Researcher: The target is a YwqK family antitoxin from Fusobacterium, possibly just one domain of it. The binder is a helical, 69-residue minibinder.

Target: MKKILCFFSLIFSFSFSQNIKLEESNGILLNKENKKPFTGTLKDGKDRQYFHKGRADGKWLSFYSNGKLKTIENWKDGKLDGKYIVYTEEGKKYMEIFYDKGIEDGHYKLFNLDGSPRIVGRFKNGKATGKWKRYN

Starting design: SPRALLERLERAVERQPGTIDGRRYRGWGRVARVLLDEWLDSDDPDAARDAASFVADLASEALRRLERR

In silico complex, binder last:
């Protein structure tokens, strides 16, 4: 119950913003009214978070207060899968991480605010591999 | 201290590994650990300062999300 409360506290805040009552049961986000796994998009302002059968899925977007894109997250079956991108308020990439089925795998890139590279490296199966380079 | 912030981030992720934010910020913690291990004790003091600054920034932002209410 108390561990579920922590999870519900985060997801519950988001669902209250959209006036949808949700609860987590056995790792699945359920619609409280019909007791079925939630499928749909939670929206908060311009932010969008898709769930399929109670699990985070698809492309999630978040935005700065100035309306510009802040993050793109790719989810599949409740796990990050593909690119995770953070942008600056000026619309340039700031950080990029690749995931495979919830595990860091692929390039990591950190950019200076002017868009130039700052740090580049790689992960394989959650572990840093190869040479990590620092610029500037 | 960037080490203390990173350790705090790592513990916060471990307390909620299956949550959205736990899964989201695990990767930030993994990156911060690489930067700290590679450059914090580097012979190049600019690299060490950059690593300390990056780790602190990443960990502070992630902790604001993981430790709120």
């Amino acid at each position: 119950m108390k561990k579920i409360l922590c999870f519900f506290s985060l997801i519950f805040s988001f669902s209250f913003s959209q006036n949808i009552k949700l609860e987590e049961s056995n790792g699945i986000l359920l619609n409280k009214e019909n007791k079925k796994p939630f499928t749909g998009t939670l929206k908060d302002g311009k932010d969008r978070q898709y769930f399929h059968k109670g699990r985070a899925d698809g492309k999630w977007l978040s935005f700065y207060s100035n309306g510009k894109l802040k993050t793109i997250e790719n989810w599949k079956d409740g796990k990050l899968d593909g690119k995770y991108i953070v942008y600056t308020e000026e619309g340039k990439k700031y950080m990029e991480i690749f995931y495979d089925k919830g595990i860091e795998d692929g390039h990591y890139k950190l950019f200076n605010l002017d868009g130039s590279p700052r740090i580049v490296g790689r992960f394989k199966n959650g572990k840093a591999t190869g040479k990590w380079k620092r610029y500037n | 201290s960037p080490r203390a912030l990173l350790e705090r981030l790592e513990r916060a992720v471990e307390r909620q590994p299956g949550t959205i934010d736990g899964r989201r910020y695990r990767g930030w913690g993994r990156v911060a650990r690489v930067l700290l291990d590679e450059w914090l004790d580097s012979d190049d003091p600019d690299a060490a300062r950059d690593a300390a600054s990056f780790v602190a920034d990443l960990a502070s932002e992630a902790l604001r999300r993981l430790e709120r209410r």

What is the site like?

Modeller: It is mostly strands and loops, with aromatic residues such as W60, W75, F123 and W132 among charged ones such as E73, E104 and R134. The binder meets it with its second and third helices. All structures and binding outcomes here are predicted, and none is measured.

Researcher: The first round is R26->Y. The arginine forms a salt bridge with target E104. What happens?

Modeller: Predicted binding is greatly reduced, so the starting design stays. Tyrosine finds no steady partner, the binder shifts, and its G27 loses a backbone hydrogen bond to E104. The charge pair probably helps position the helix.

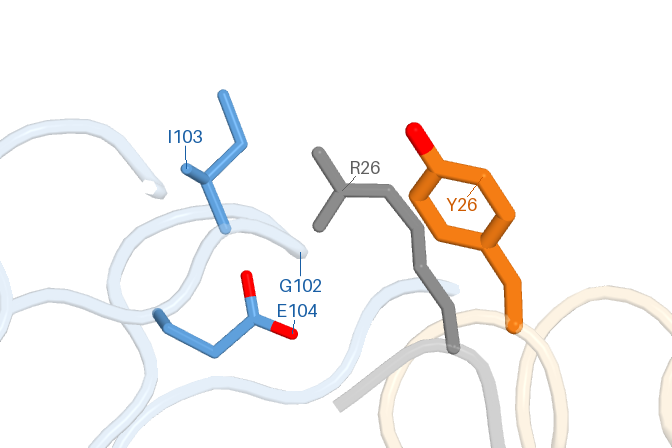
R26->Y near target G102, I103 and E104, with the old side chain gray, the new one orange and target residues blue. In every panel, a dashed line is a polar contact in that particular model; a bond that most other predictions lack is treated as absent in the text.

Researcher: What about D46->E, where the aspartate only grazes target R134?

Modeller: Predicted binding is essentially unchanged, and the mutation is dropped. The longer acid makes no lasting contact, suggesting the original mattered little.

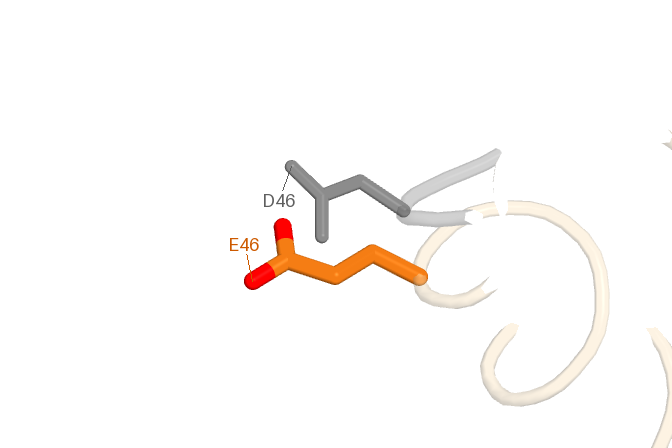
D46->E, with no target residue close enough to draw.

Researcher: And L35->I? This leucine in the second helix rests against target I119.

Modeller: The calculation favors it, and it becomes the working design. Isoleucine still meets I119, while binder F54 loses touch with target R118. The branched shape may fit better, but the contacts show no clear reason.

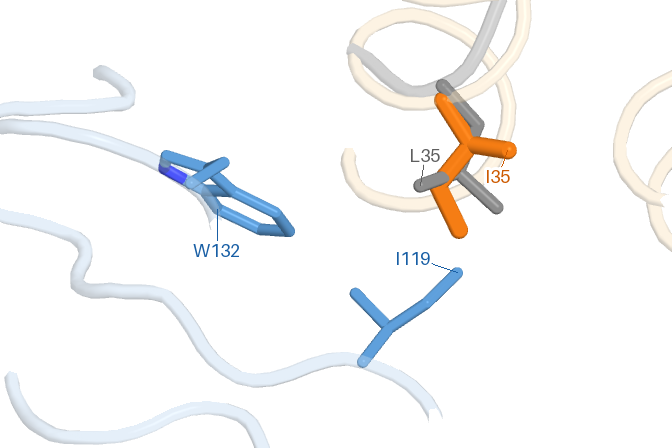
L35->I beside target I119 and W132.

Researcher: Next come I20->V and L58->G together. I20 lies against target W60 and W75, and L58 against target M95.

Modeller: The pair is predicted to destabilize the complex greatly and is discarded. Valine keeps both tryptophans, but glycine loses M95, and binder W28 loses its contacts with target Y84 and M95. Glycine may leave a cavity and loosen the third helix, though the two effects cannot be separated.

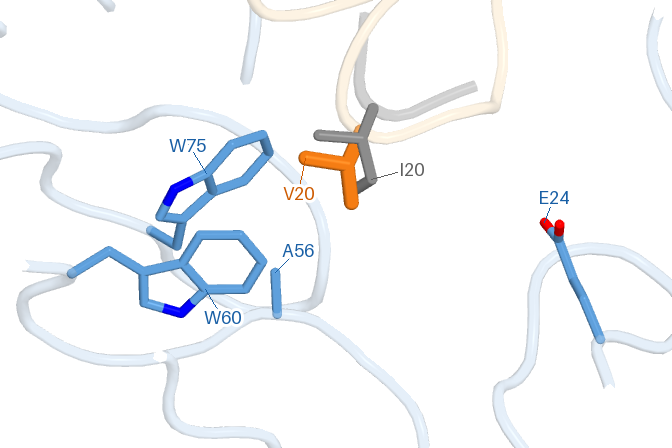
I20->V among target E24, A56, W60 and W75.

Researcher: How about L58->I with R69->S? L58 touches target M95, while the terminal R69 has no steady partner.

Modeller: Predicted binding is improved, and both join the working design. Isoleucine just brushes target Y94 and M95, and serine stays free. The contacts don't explain the gain, and neither mutation can be credited alone.

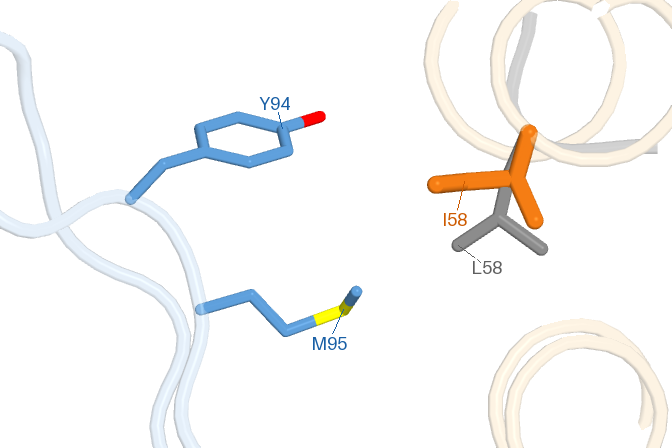
L58->I near target Y94 and M95.

Researcher: Now D21->L with R23->K. D21 has no regular target contact. R23 lies on target W75 and hydrogen-bonds to the backbone of target G78.

Modeller: The calculation is about neutral, so neither is kept. Lysine preserves both interactions, plausibly because it also has a long chain ending in a charged donor. Leucine finds no partner, and binder I20 loses a backbone hydrogen bond to target E24.

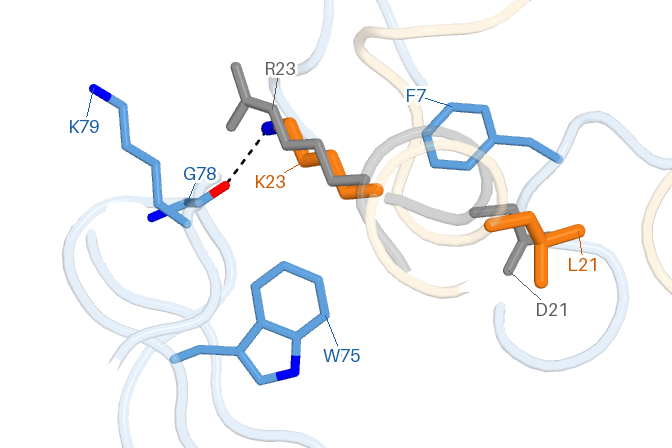
R23->K and D21->L near target F7, W75, G78 and K79.

Researcher: What does V31->A do? The valine sits against target Y108 and F123.

Modeller: It leaves predicted binding about the same and is not adopted. Alanine still reaches both rings. Binder I20 loses its bond to E24, but R26 gains one to the backbone of target G102 and I35 reaches target W132, which may compensate.

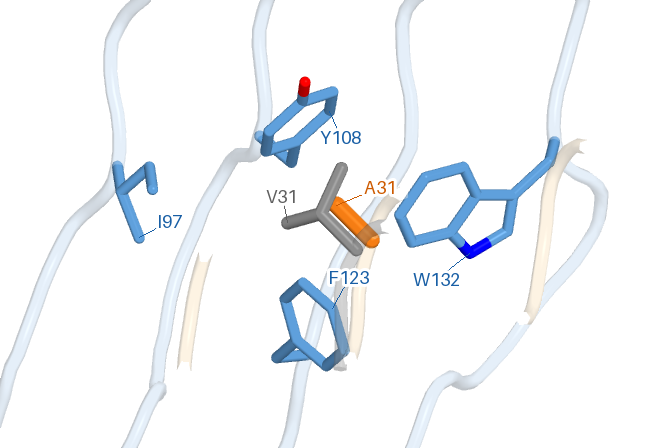
V31->A among target I97, Y108, F123 and W132.

Researcher: Then Q16->R, at a loop position with no stable target contact?

Modeller: It is strongly disfavored by the calculation and left out. Arginine has no partner either. Binder I35 and I58 gain some packing, but I20 loses its E24 bond and R30 leaves target F123. The cause may be indirect, perhaps a change in the loop leading into the second helix.

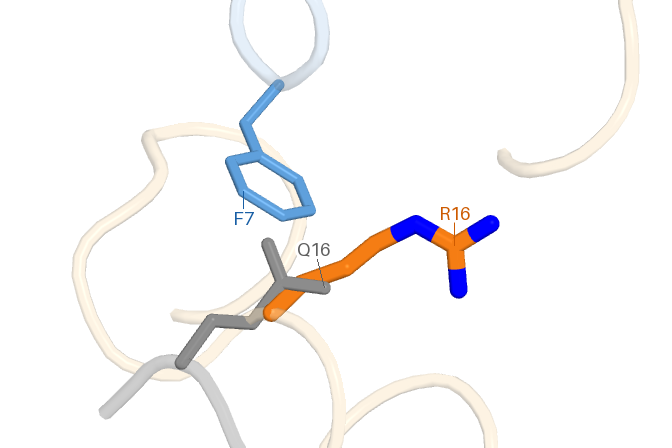
Q16->R near target F7.

Researcher: What about D21->L alone, replacing that aspartate without a target partner?

Modeller: Predicted binding is reduced, so the aspartate stays. Leucine makes no steady contact, and the I20 bond to E24 disappears. That bond also went in the neutral pairing with R23->K, so its loss is not a full explanation.

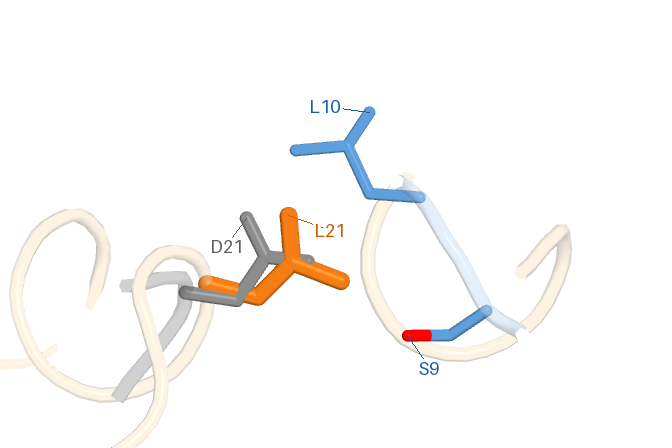
D21->L near target S9 and L10.

Researcher: And V31->F, putting a ring where valine meets target Y108 and F123?

Modeller: Predicted binding hardly changes, and valine stays. Phenylalanine keeps Y108 and trades F123 for target M95, I97, K109, L110 and W132. This patch seems to accommodate small and large nonpolar groups without rewarding extra contact.

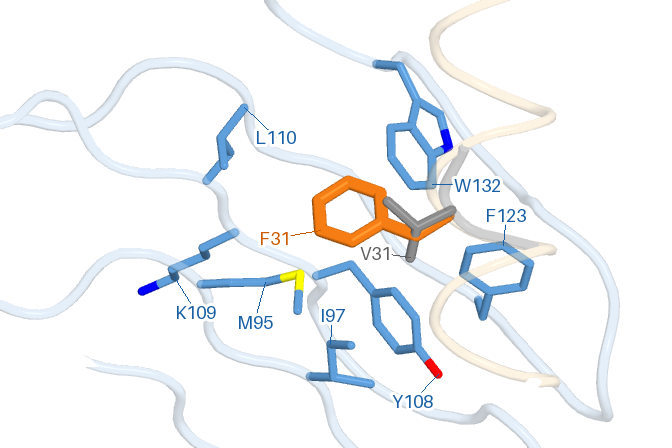
V31->F among target M95, I97, Y108, K109, L110, F123 and W132.

Researcher: How does R23->K fare alone, given the arginine's hold on target W75 and the G78 backbone?

Modeller: It is predicted neither to stabilize nor to destabilize the complex appreciably, so arginine remains. Lysine again makes both contacts, suggesting that either basic side chain serves.

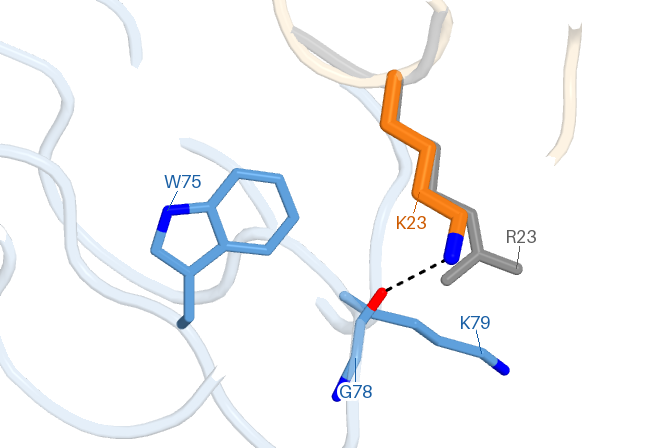
R23->K beside target W75, G78 and K79.

Researcher: Next is D44->P. This loop aspartate forms a salt bridge with target R134.

Modeller: The calculation disfavors it, and it is set aside. Proline only skims R134. Losing the charge pair is the likely cost, though proline also restricts the backbone.

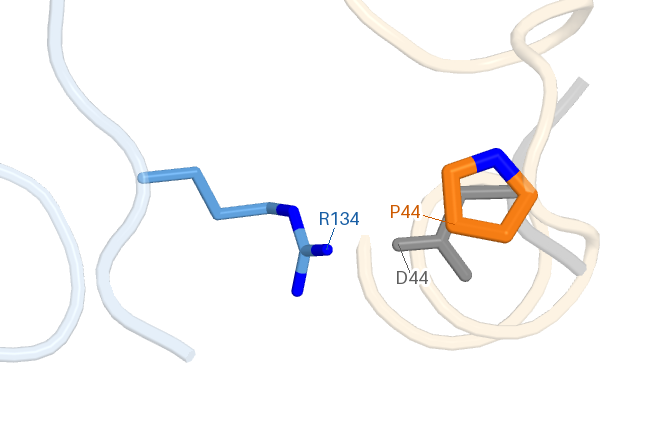
D44->P beside target R134.

Researcher: What about R23->L with D46->E? R23 engages target W75 and G78, and D46 lightly touches target R134.

Modeller: Predicted binding is sharply reduced, and neither is carried forward. Leucine keeps W75 but cannot hydrogen-bond to G78, glutamate has no steady contact, and I20 loses its E24 bond. Since D46->E was neutral in an earlier background, the missing donor at position 23 is the likelier cause.

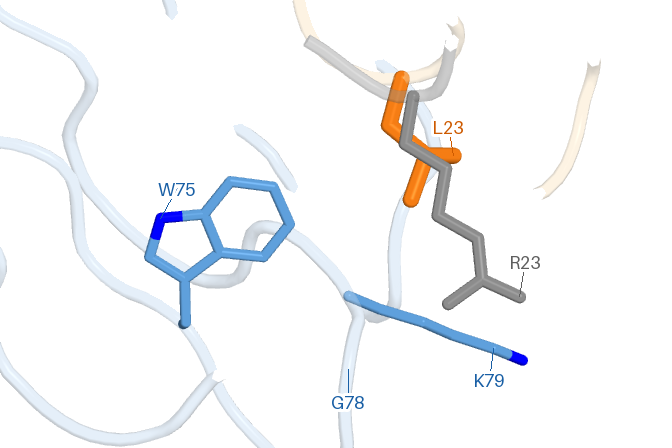
R23->L beside target W75, G78 and K79.

Researcher: And R65->V in the third helix? The arginine started near target K70, a like charge, but has no steady contact in the working design.

Modeller: This is predicted to stabilize the complex and enters the working design. Valine has no target partner, but binder R24 now reaches target W60, R26 bonds to the G102 backbone, and R64 meets target F7. Less positive charge near K70 may let the binder settle better.

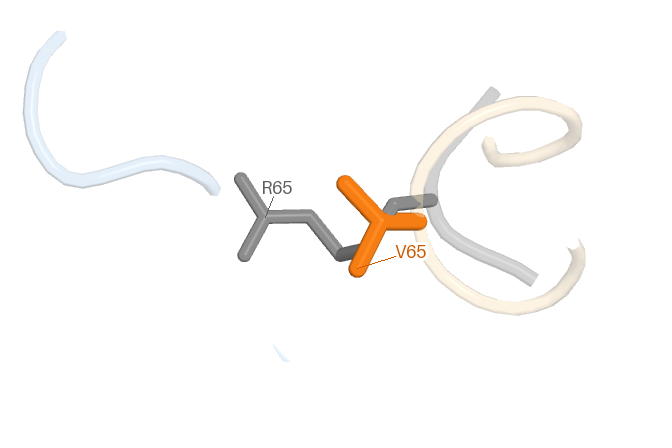
R65->V, with no target residue near enough to draw.

Researcher: What does D21->L do in this background, where the aspartate still has no target partner?

Modeller: The calculation disfavors it, so it is dropped. Leucine gains nothing, while R24 loses W60, R26 loses G102, and binder R30 loses a salt bridge to target E104. The aspartate may support the helix from within the binder, though that leaves the neutral pairing with R23->K unexplained.

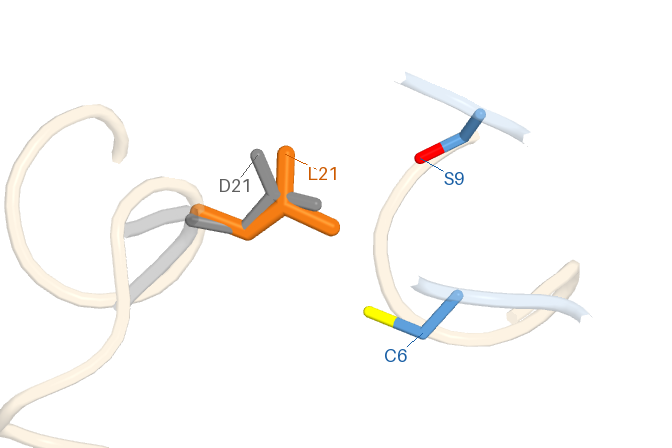
D21->L near target C6 and S9.

Researcher: What about I20->L? The isoleucine contacts target E24, F51, W60 and W75, and its backbone bonds to E24.

Modeller: Predicted binding is greatly reduced, and isoleucine stays. Leucine keeps the three rings and adds target F7, but loses E24. The backbone bond between binder G18 and target G27 also goes, as do the R24 contact with W60 and the R26 bond to G102. Different branching probably changes how this end of the helix sits.

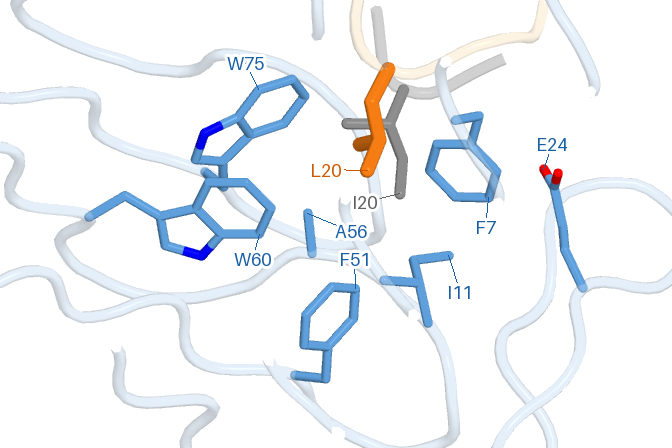
I20->L among target F7, I11, E24, F51, A56, W60 and W75.

Researcher: Which design is best overall?

Modeller: The one carrying L35->I, L58->I, R69->S and R65->V. Its predicted binding is much improved over the start, and its interface is modelled with confidence.

Final design: SPRALLERLERAVERQPGTIDGRRYRGWGRVARVILDEWLDSDDPDAARDAASFVADIASEALRVLERS

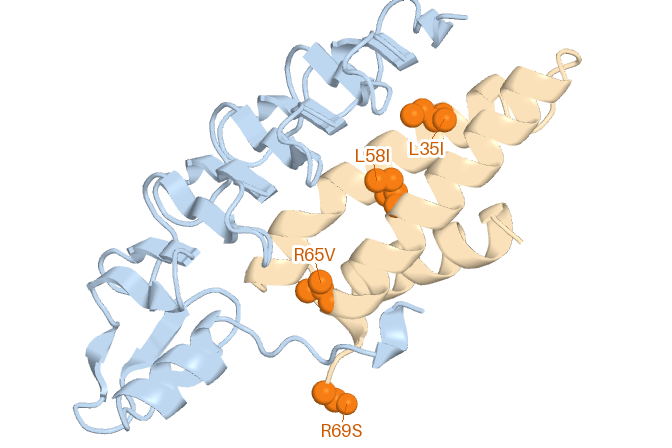
The final complex, with the target pale blue, the binder pale orange and side chains that differ from the start as orange spheres.

Researcher: So what does this target want from a binder?

Modeller: The predictions favor a nonpolar face flanked by complementary charges. Binder I20 suits target F51, W60 and W75, and isoleucine is preferred at 35 against target I119. Position 31 accepts alanine, valine or phenylalanine, while 58 seems to need a nonpolar side chain by target M95. Binder W28, V34, W39 and F54 complete that face, though they were never varied.

Around it, the predictions favor arginine at 26 for target E104, arginine or lysine at 23 for target W75 and G78, and aspartate at 44 for target R134. Binder R24, R30 and D50 supply further, untested salt bridges to target E73, E104, and R118 with R134, respectively. Valine is favored over arginine at 65.

The calculation argues against removing the charges at 26 and 44, against leucine at 20, and probably against leucine at 23 or glycine at 58. It also favors keeping Q16 and D21, even though neither has a steady contact with the target.